A nanobody against a DUF3592 domain protein, change by change

The target is a DUF3592 domain-containing protein from a Chitinophagaceae bacterium, and the binder is a nanobody, a single antibody domain. Both are numbered sequentially along the chains shown here.

Target sequence: MQDKAINKYIKYILFGGILLGITYMFFTGRIMSEKLKEKGVYKLGIISDIRNGKNGALHTCNYIYHGESFTTKFTAAGLGLQKGNLIFINFLPSDPKVCNPLYEIKVPPCLTIESSPEEGWKKLPPDTCR

Starting nanobody: EVQLVESGGGLVQAGESLRLSCAASGSIFKLAVSGWYRQPPGKQREGVAAILGDSVTDYAESVKGRFAISKANAKNTVYLQMNSLRPEDTAVYYCKVDHGSDDYWGQGTQVTVSS

Here is the predicted structure of the unmutated complex.
Amino acid sequence: MQDKAINKYIKYILFGGILLGITYMFFTGRIMSEKLKEKGVYKLGIISDIRNGKNGALHTCNYIYHGESFTTKFTAAGLGLQKGNLIFINFLPSDPKVCNPLYEIKVPPCLTIESSPEEGWKKLPPDTCR
Amino acid sequence: EVQLVESGGGLVQAGESLRLSCAASGSIFKLAVSGWYRQPPGKQREGVAAILGDSVTDYAESVKGRFAISKANAKNTVYLQMNSLRPEDTAVYYCKVDHGSDDYWGQGTQVTVSS
């Protein structure tokens, strides 16, 4: 006979580990989102690659800050984005790898990749295109 | 697979100029971002310059106004023009190129600036 008490403890440890992992991911995600809202800046990134898949297209987006280059990826369907299109990137100046690609926000058509200030915007720029 | 080869490093005196080149094997045409990093003696590697697309450049504060990044898509080459060199610019300089899902690094080229 397998020891029922040992099997029960093994299942309990596995379940506890899963719950701890989920709790950790939720907590760190909330902390990061609050940091981005408080300390983040906005710059334009460029879509450099799109790879079609069954559940949407994988988009690769690049941006630069203080002489460094950065990459973020997102999967989405039905956006109509192409290589060379611009999206807003919200990122932390202290650690620009921490970012949120804002692919559902329309970039005003008069903005170009050169429009981003060197330090980025503190808030998304208004659409004042003519 | 993309391989990057840096060239143009060497020993120069303060105030002089150097031009670094980073030639890619295979096509880097349409690469979205290229850049130069450097590792000073006993320090961590740091960003120097990046070019996004063909035109948007960004620089570390310490090199602004002295360094210029550019690229020539027809030659699969990224350049770093370094003017008004200072002893603190002494470092191994690395080319970095992001291509699709991957990034690629060169082997590095030594730049030494004497007083």

Every complex described here is a computer model, and every binding outcome is a prediction drawn from such models, not a measurement.

The starting nanobody sits mainly against strands of the target. In its second binding loop (CDR2), Leu52 rests among target Ile46, Asn62, Ile64 and Ile113, while Val56 touches target Ile113 and Glu114. Asp58 reaches the backbone of target Tyr65 and His66. In CDR1, Val33 lies against target Asn62 and Ser69; in CDR3, Asp98 hydrogen-bonds to target Ser69. Framework Lys64 pairs with target Glu118. Each mutant below is compared with the current lead, which at the outset is this design.

As a result of Asp58→Asn and Tyr59→Gln, predicted affinity toward the target is lost, by a large margin, and the lead stays as it was. Both residues are in CDR2. Asn58 still lies against target Ile64, Tyr65 and His66 and hydrogen-bonds to the backbone of His66 and Gly67. Residue 59 has only slight contact before and after. These contacts don't explain so large a drop.

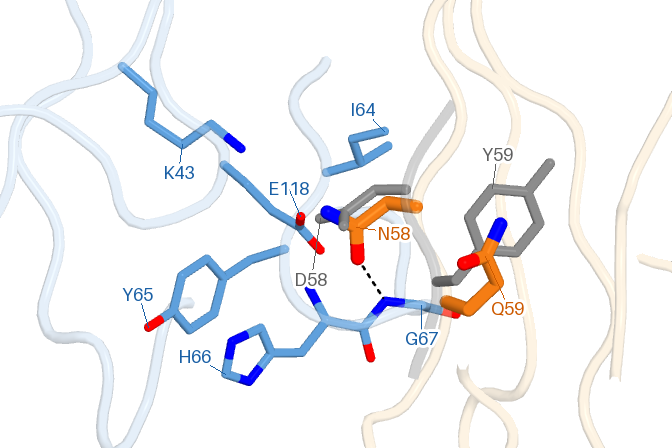
Asp58→Asn and Tyr59→Gln, with the old side chains in gray, the new ones in orange, and target Lys43, Ile64, Tyr65, His66, Gly67 and Glu118 in blue. Here and below, any dashes link polar atoms that lie close in one sampled model; the text follows the consensus of the predictions, so the two can differ.

Once the Val56→Ala variant is adopted, the binder is predicted to bind the target more tightly, and this mutant becomes the current lead. Val56, in CDR2, touches target Ile113 and Glu114; Ala56 keeps only Ile113, while neighboring Ser55 now rests against Glu114. The smaller side chain may simply leave the loop more room to settle.

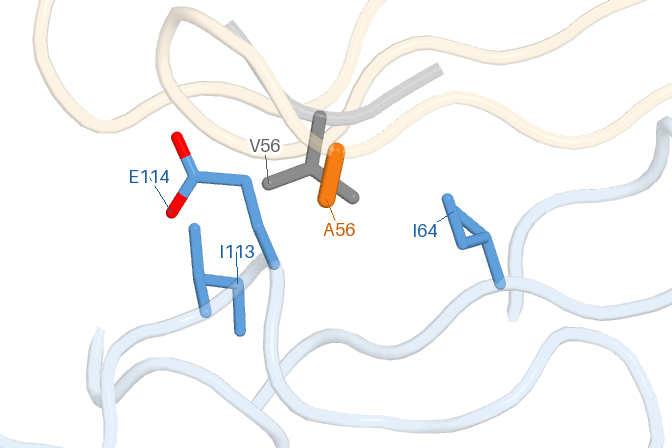
Val56→Ala beside target Ile64, Ile113 and Glu114.

With Ala50→Arg, Asp58→Trp and Tyr59→Thr, predicted binding weakens greatly, so the lead is kept. In the lead, Ala50 fits against target Ile64 and Gly67, and Asp58 forms a salt bridge with target Lys43. The mutant's model is too uncertain to read new contacts from. Arg50 and Trp58 are both much larger than what they replace, so crowding is a plausible cause, though the three changes can't be separated.

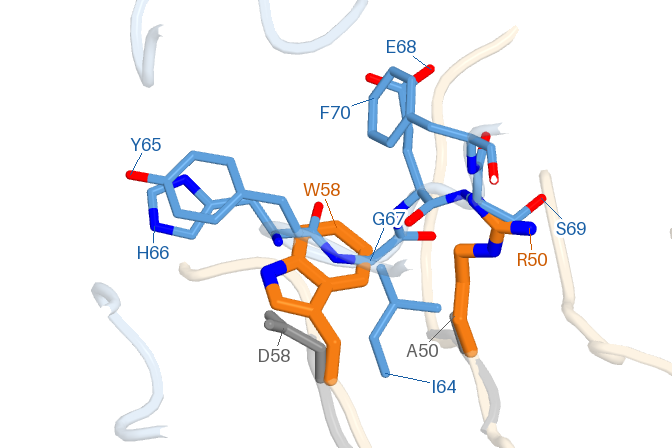
Ala50→Arg and Asp58→Trp laid onto the earlier design's pose, near target Ile64, Tyr65, His66, Gly67, Glu68, Ser69 and Phe70.

Predicted affinity for the target after Leu52→Pro and Tyr59→Phe: greatly reduced. The lead doesn't move. Leu52 nestles among target Ile46, Asn62, Ile64 and Ile113, whereas Tyr59 only grazes His66, Gly67 and Glu118. No trustworthy arrangement emerges for the mutant. Proline's rigid ring probably suits this loop position poorly, but the pair was changed together.

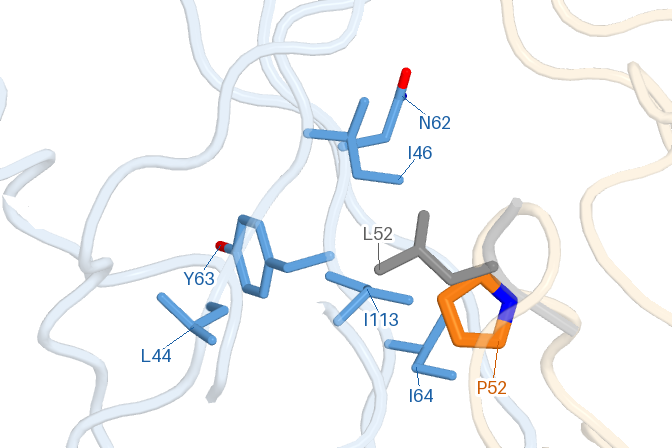
Leu52→Pro laid onto the earlier design's pose, near target Leu44, Ile46, Asn62, Tyr63, Ile64 and Ile113.

In comparison to the current lead, the binder carrying Val33→Ala and Asp98→Ser shows a predicted gain in affinity for the target, and it takes over as the lead. Ala33 keeps its contact with target Asn62 but gives up Ser69, and Ser98 loses Asp98's hydrogen bond to Ser69. Elsewhere, Ala49 gains a backbone hydrogen bond with target Gly67, Ala50 meets Glu68, and Leu52 meets Tyr63. The smaller side chains may allow a closer fit; which change matters more is unknown.

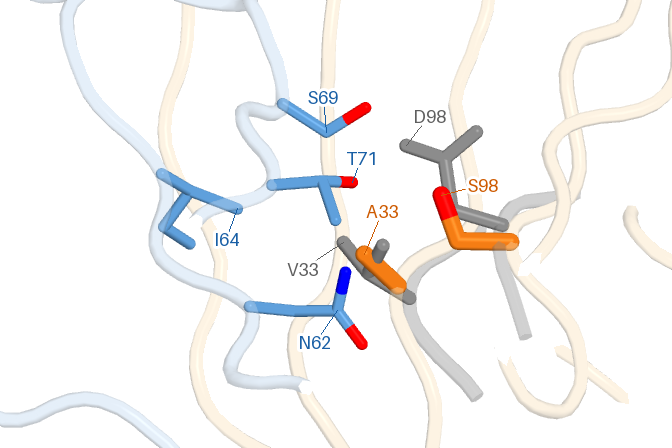
Val33→Ala and Asp98→Ser near target Asn62, Ile64, Ser69 and Thr71.

Here's my read on Ala33→Gly: probably a loss in predicted affinity, so the lead stands. This takes the trimming one step further. Gly33 has little left to offer target Asn62, and the backbone hydrogen bond from the binder's Gly100 to target Ser48 disappears too. Losing alanine's small greasy methyl group is the likely cost.

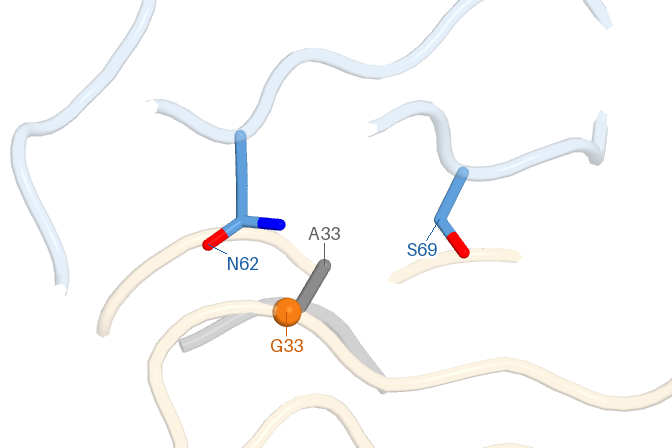
Ala33→Gly near target Asn62 and Ser69.

As a result of Ser101→Ala, predicted affinity toward the target is neither gained nor lost, and the lead is retained. Ser101, in CDR3, hydrogen-bonds to target Lys73 through its backbone, and Ala101 does the same while also resting against target Asp49. Since the bond never relied on the side chain, the serine hydroxyl seems dispensable here.

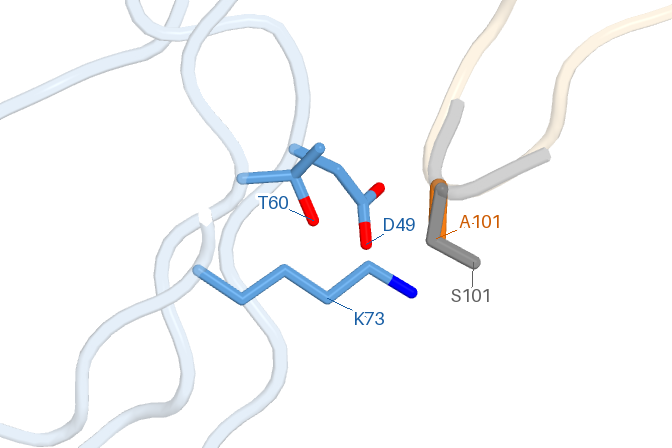
Ser101→Ala near target Asp49, Thr60 and Lys73.

Once the variant with Phe29→Ser, Leu31→Gly and Gly100→Asp is adopted, the binder is predicted to bind the target more tightly; it becomes the current lead. Phe29 had no steady contact, and Ser29 has little. Gly31 gains a backbone hydrogen bond to target Asn62. Asp100 keeps the backbone bond to Ser48 and adds a salt bridge with target Lys83, though it also sits near the like-charged Asp49. The new charge pairing may help, but credit can't be divided among the three.

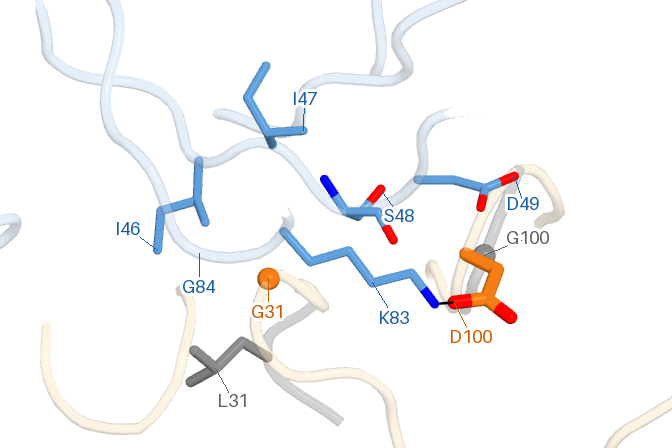
Leu31→Gly and Gly100→Asp near target Ile46, Ile47, Ser48, Asp49, Lys83 and Gly84.

With Lys30→Ile, Asp58→Tyr and Ser101→Val, predicted binding weakens greatly, and the lead is unchanged. Lys30 lies against target Gly84, Asp58 pairs with target Lys43, and Ser101 contacts Asp49 and Lys73. The mutant's placement can't be resolved. Tyr58 carries no negative charge to answer Lys43, which may contribute, but no single change is isolated.

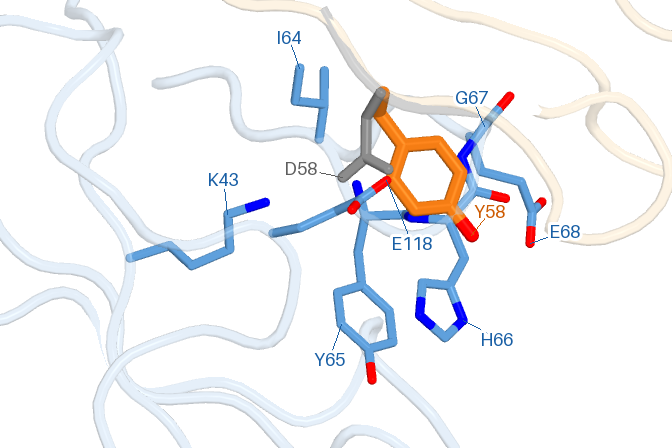
Asp58→Tyr laid onto the earlier design's pose, near target Lys43, Ile64, Tyr65, His66, Gly67, Glu68 and Glu118.

Predicted affinity for the target after Ala33→Gly, Leu52→Phe and Ser55→Ala: greatly reduced. The lead stays. Leu52 touches target Ile46, Asn62, Tyr63, Ile64 and Ile113, and Ser55 hydrogen-bonds to Glu114; the mutant yields no dependable contacts to compare. Gly33 alone cost affinity in an earlier lead, so it may account for part of the loss, with the rest unassigned.

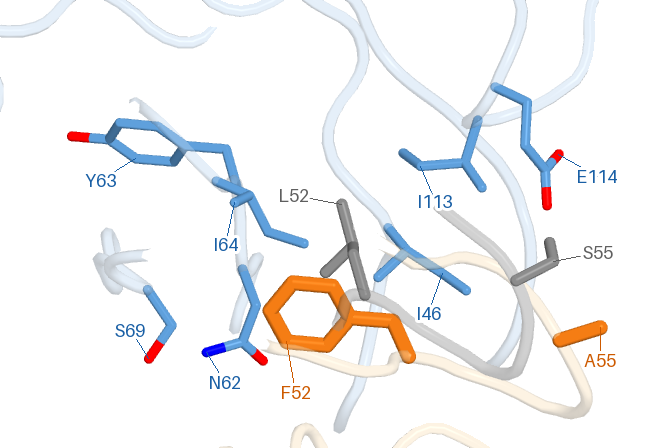
Leu52→Phe and Ser55→Ala near target Ile46, Asn62, Tyr63, Ile64, Ser69, Ile113 and Glu114.

In comparison to the current lead, the binder carrying Ala32→His and Ala33→Asn shows a large predicted loss of affinity for the target, and is set aside. Asn33 actually touches both target Asn62 and Ser69, and Ser101 gains hydrogen bonds to Asp49 and Thr60. But Asp100 and Ser101 no longer lie against Asp49. Two bulkier, polar side chains may push the binder out of its preferred seat.

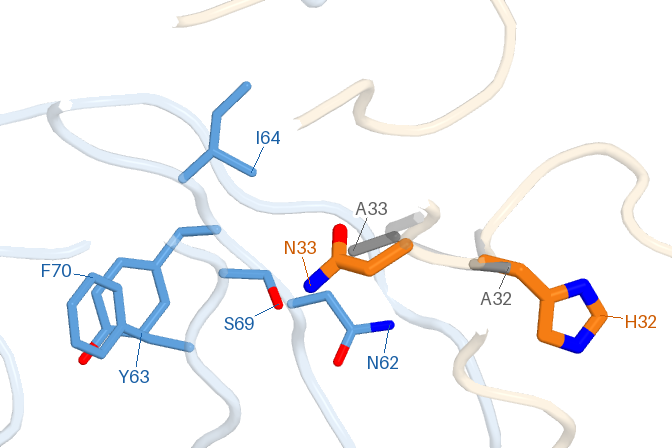
Ala32→His and Ala33→Asn near target Asn62, Tyr63, Ile64, Ser69 and Phe70.

Here's my read on Leu52→Ile: probably no real difference in predicted affinity, so the lead is kept. Ile52 still rests against target Ile46, Asn62, Ile64 and Ile113, losing only Tyr63. Nearby, Ser55 trades its packing on Glu114 for a backbone hydrogen bond. Leucine and isoleucine are equally greasy and equal in size, which fits the result.

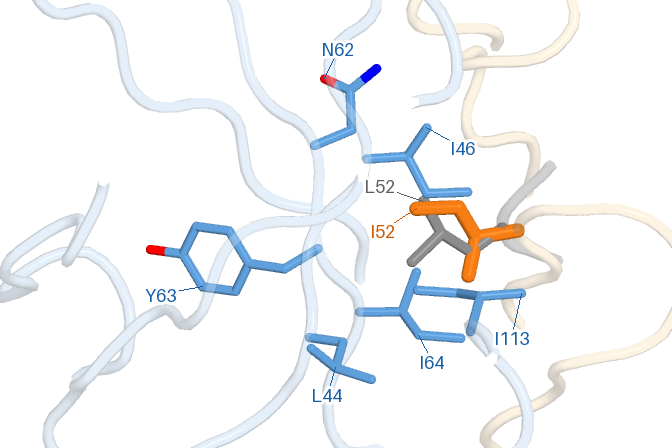
Leu52→Ile near target Leu44, Ile46, Asn62, Tyr63, Ile64 and Ile113.

As a result of Ser55→Arg and Asp100→Leu, predicted affinity toward the target is neither gained nor lost, and the lead remains. Arg55 forms a salt bridge with target Glu114. Leu100 gives up the one with Lys83, along with the awkward closeness to Asp49, yet keeps its backbone bond to Ser48. The gained and lost charge pairings may roughly cancel.

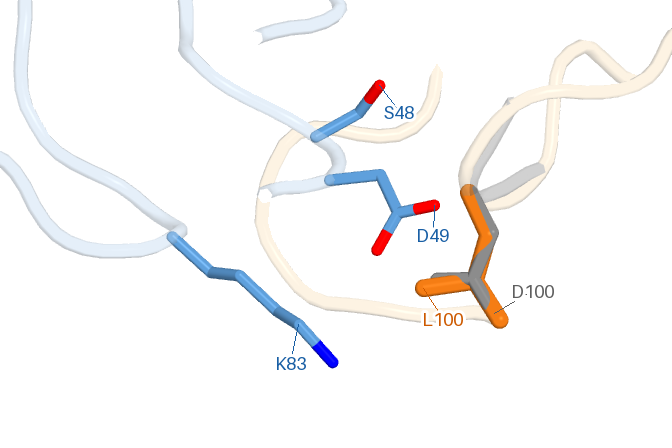
Asp100→Leu near target Ser48, Asp49 and Lys83.

Once the variant with Ser29→Ile and Gly53→Ser is adopted, the binder is predicted to bind the target much more loosely, so the lead is not replaced. Neither residue has more than slight contact, before or after. The damage appears elsewhere: Gly31 loses its backbone bond to target Asn62, Tyr37 its bond to the backbone of Ser69, and Val48 its backbone bond with Gly67. An added side chain at 53 may shift the loop, but Ile29 could also contribute.

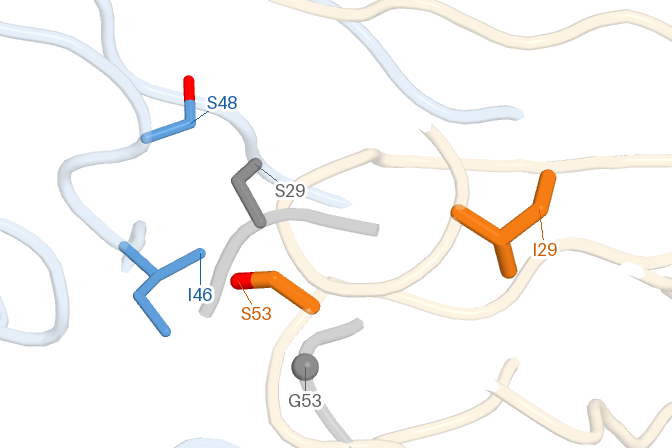
Ser29→Ile and Gly53→Ser near target Ile46 and Ser48.

With Ala50→Thr and Asp100→Ser, predicted binding weakens, and the lead stays. Thr50 hydrogen-bonds to the backbone of target Gly67 but no longer rests against Gly67 and Glu68. Ser100 lacks the salt bridge with Lys83. Val48's backbone bond with Gly67 also goes, as does Lys96's bond to the backbone of Ser69. Threonine's extra bulk may disturb the close fit, though the changes came together.

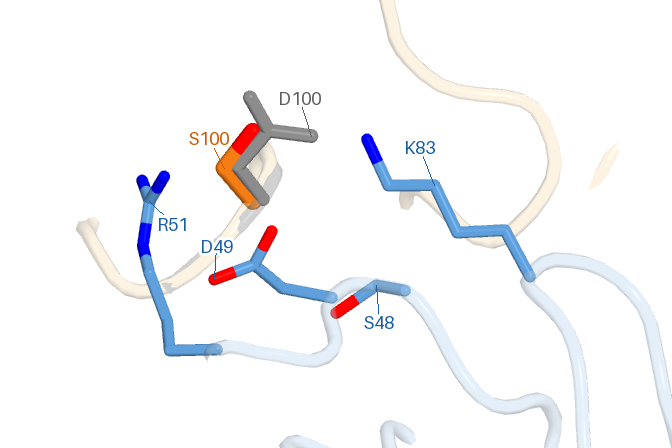
Asp100→Ser near target Ser48, Asp49, Arg51 and Lys83.

Predicted affinity for the target after Gly53→Val: greatly reduced. The lead is kept. Here a single change bears the whole loss. Val53 has no more than a glancing contact with target Ile46, just like Gly53, but backbone bonds from Gly31 to Asn62 and from Asp100 to Ser48 vanish. The likely trouble is valine's bulk where glycine has no side chain.

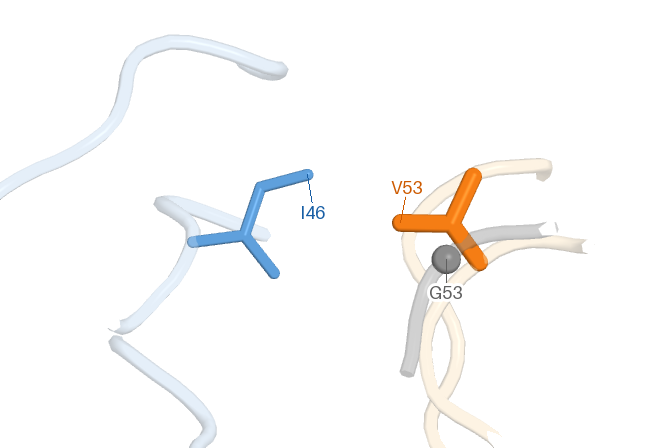
Gly53→Val near target Ile46.

In comparison to the current lead, the binder carrying Ala50→Lys, Ser55→Lys and Asp100→Tyr shows a large predicted loss of affinity for the target, so nothing is carried forward. The modelled position is too unsure to list new contacts. Lys50 puts a long, charged chain where small Ala50 lies close to target Ile64, Gly67 and Glu68, a plausible source of trouble, but not an isolated one.

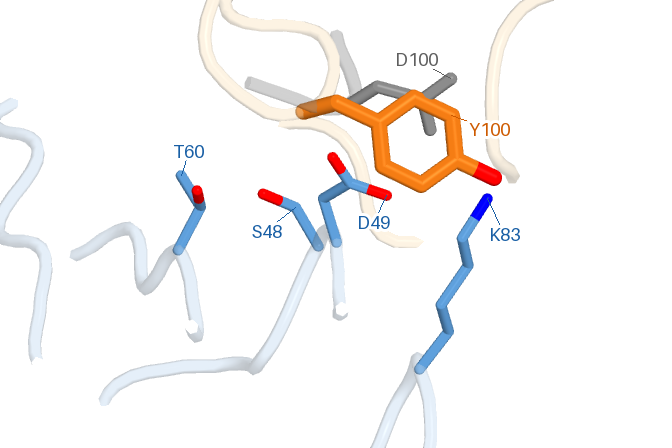
Asp100→Tyr laid onto the earlier design's pose, near target Ser48, Asp49, Thr60 and Lys83.

Here's my read on Leu52→Gln, Asp58→Leu and Tyr59→Asn: probably a large loss in predicted affinity, and the lead holds. Again the mutant offers no reliable contacts. Gln52 would place a polar group among greasy isoleucines, and Leu58 can't pair with target Lys43. Either mismatch could hurt; their shares are unknown.

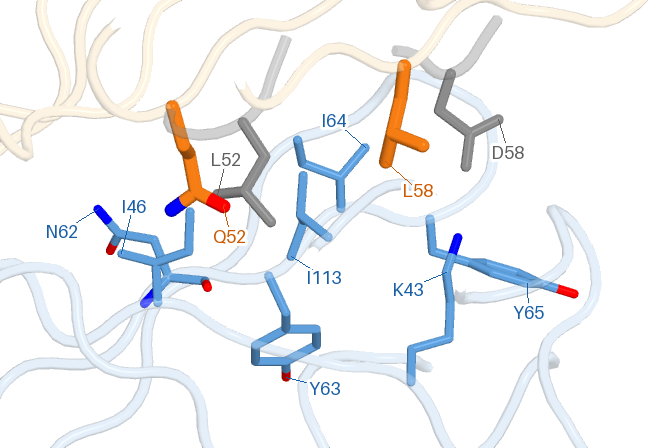
Leu52→Gln and Asp58→Leu near target Lys43, Ile46, Asn62, Tyr63, Ile64, Tyr65 and Ile113.

The overall best is therefore the mutant that brought in Ser29, Gly31 and Asp100, on top of Ala56, Ala33 and Ser98. Its predicted affinity is far better than the starting design's.

Final nanobody: EVQLVESGGGLVQAGESLRLSCAASGSISKGAASGWYRQPPGKQREGVAAILGDSATDYAESVKGRFAISKANAKNTVYLQMNSLRPEDTAVYYCKVSHDSDDYWGQGTQVTVSS

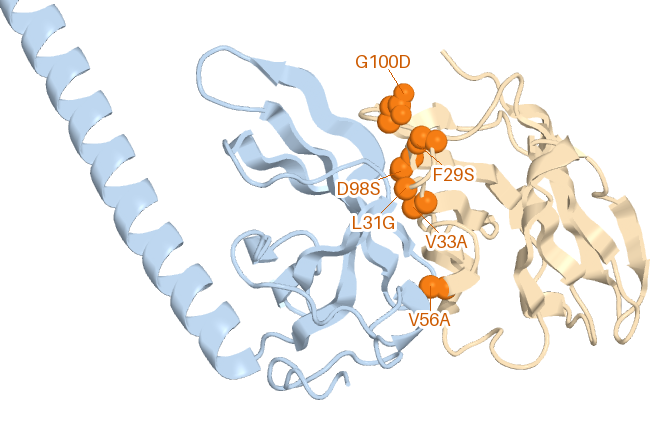
The whole final complex, with the target in pale blue, the binder in pale orange, and the side chains that differ from the start as orange spheres.

What does this target want from a binder? The predictions favor a compact, greasy side chain at 52, facing target Ile46, Ile64 and Ile113: leucine and isoleucine serve equally, while proline, phenylalanine and glutamine appear only in losing combinations. They favor small residues around it. Alanine beats valine at 56, and glycine at 53 should be left alone, since valine there is costly by itself. At 33, alanine beats glycine; its advantage over valine is less certain because Ser98 arrived with it. At 50, keep alanine: arginine, lysine and threonine all sit in losing mutants, though never alone.

Aspartate at 58 is the safest choice, able to pair with target Lys43 and bond to the neighboring strand's backbone. Every replacement tried coincided with a large loss, but always alongside other changes. Positions 55, 100 and 101 look more forgiving: Ala101 is neutral, and Arg55 with Leu100 is neutral as a pair. Above all, avoid bulk where the binder lies close, and don't judge a change by its own contacts alone, because a side chain that hardly meets the target can still upset the bonds around it.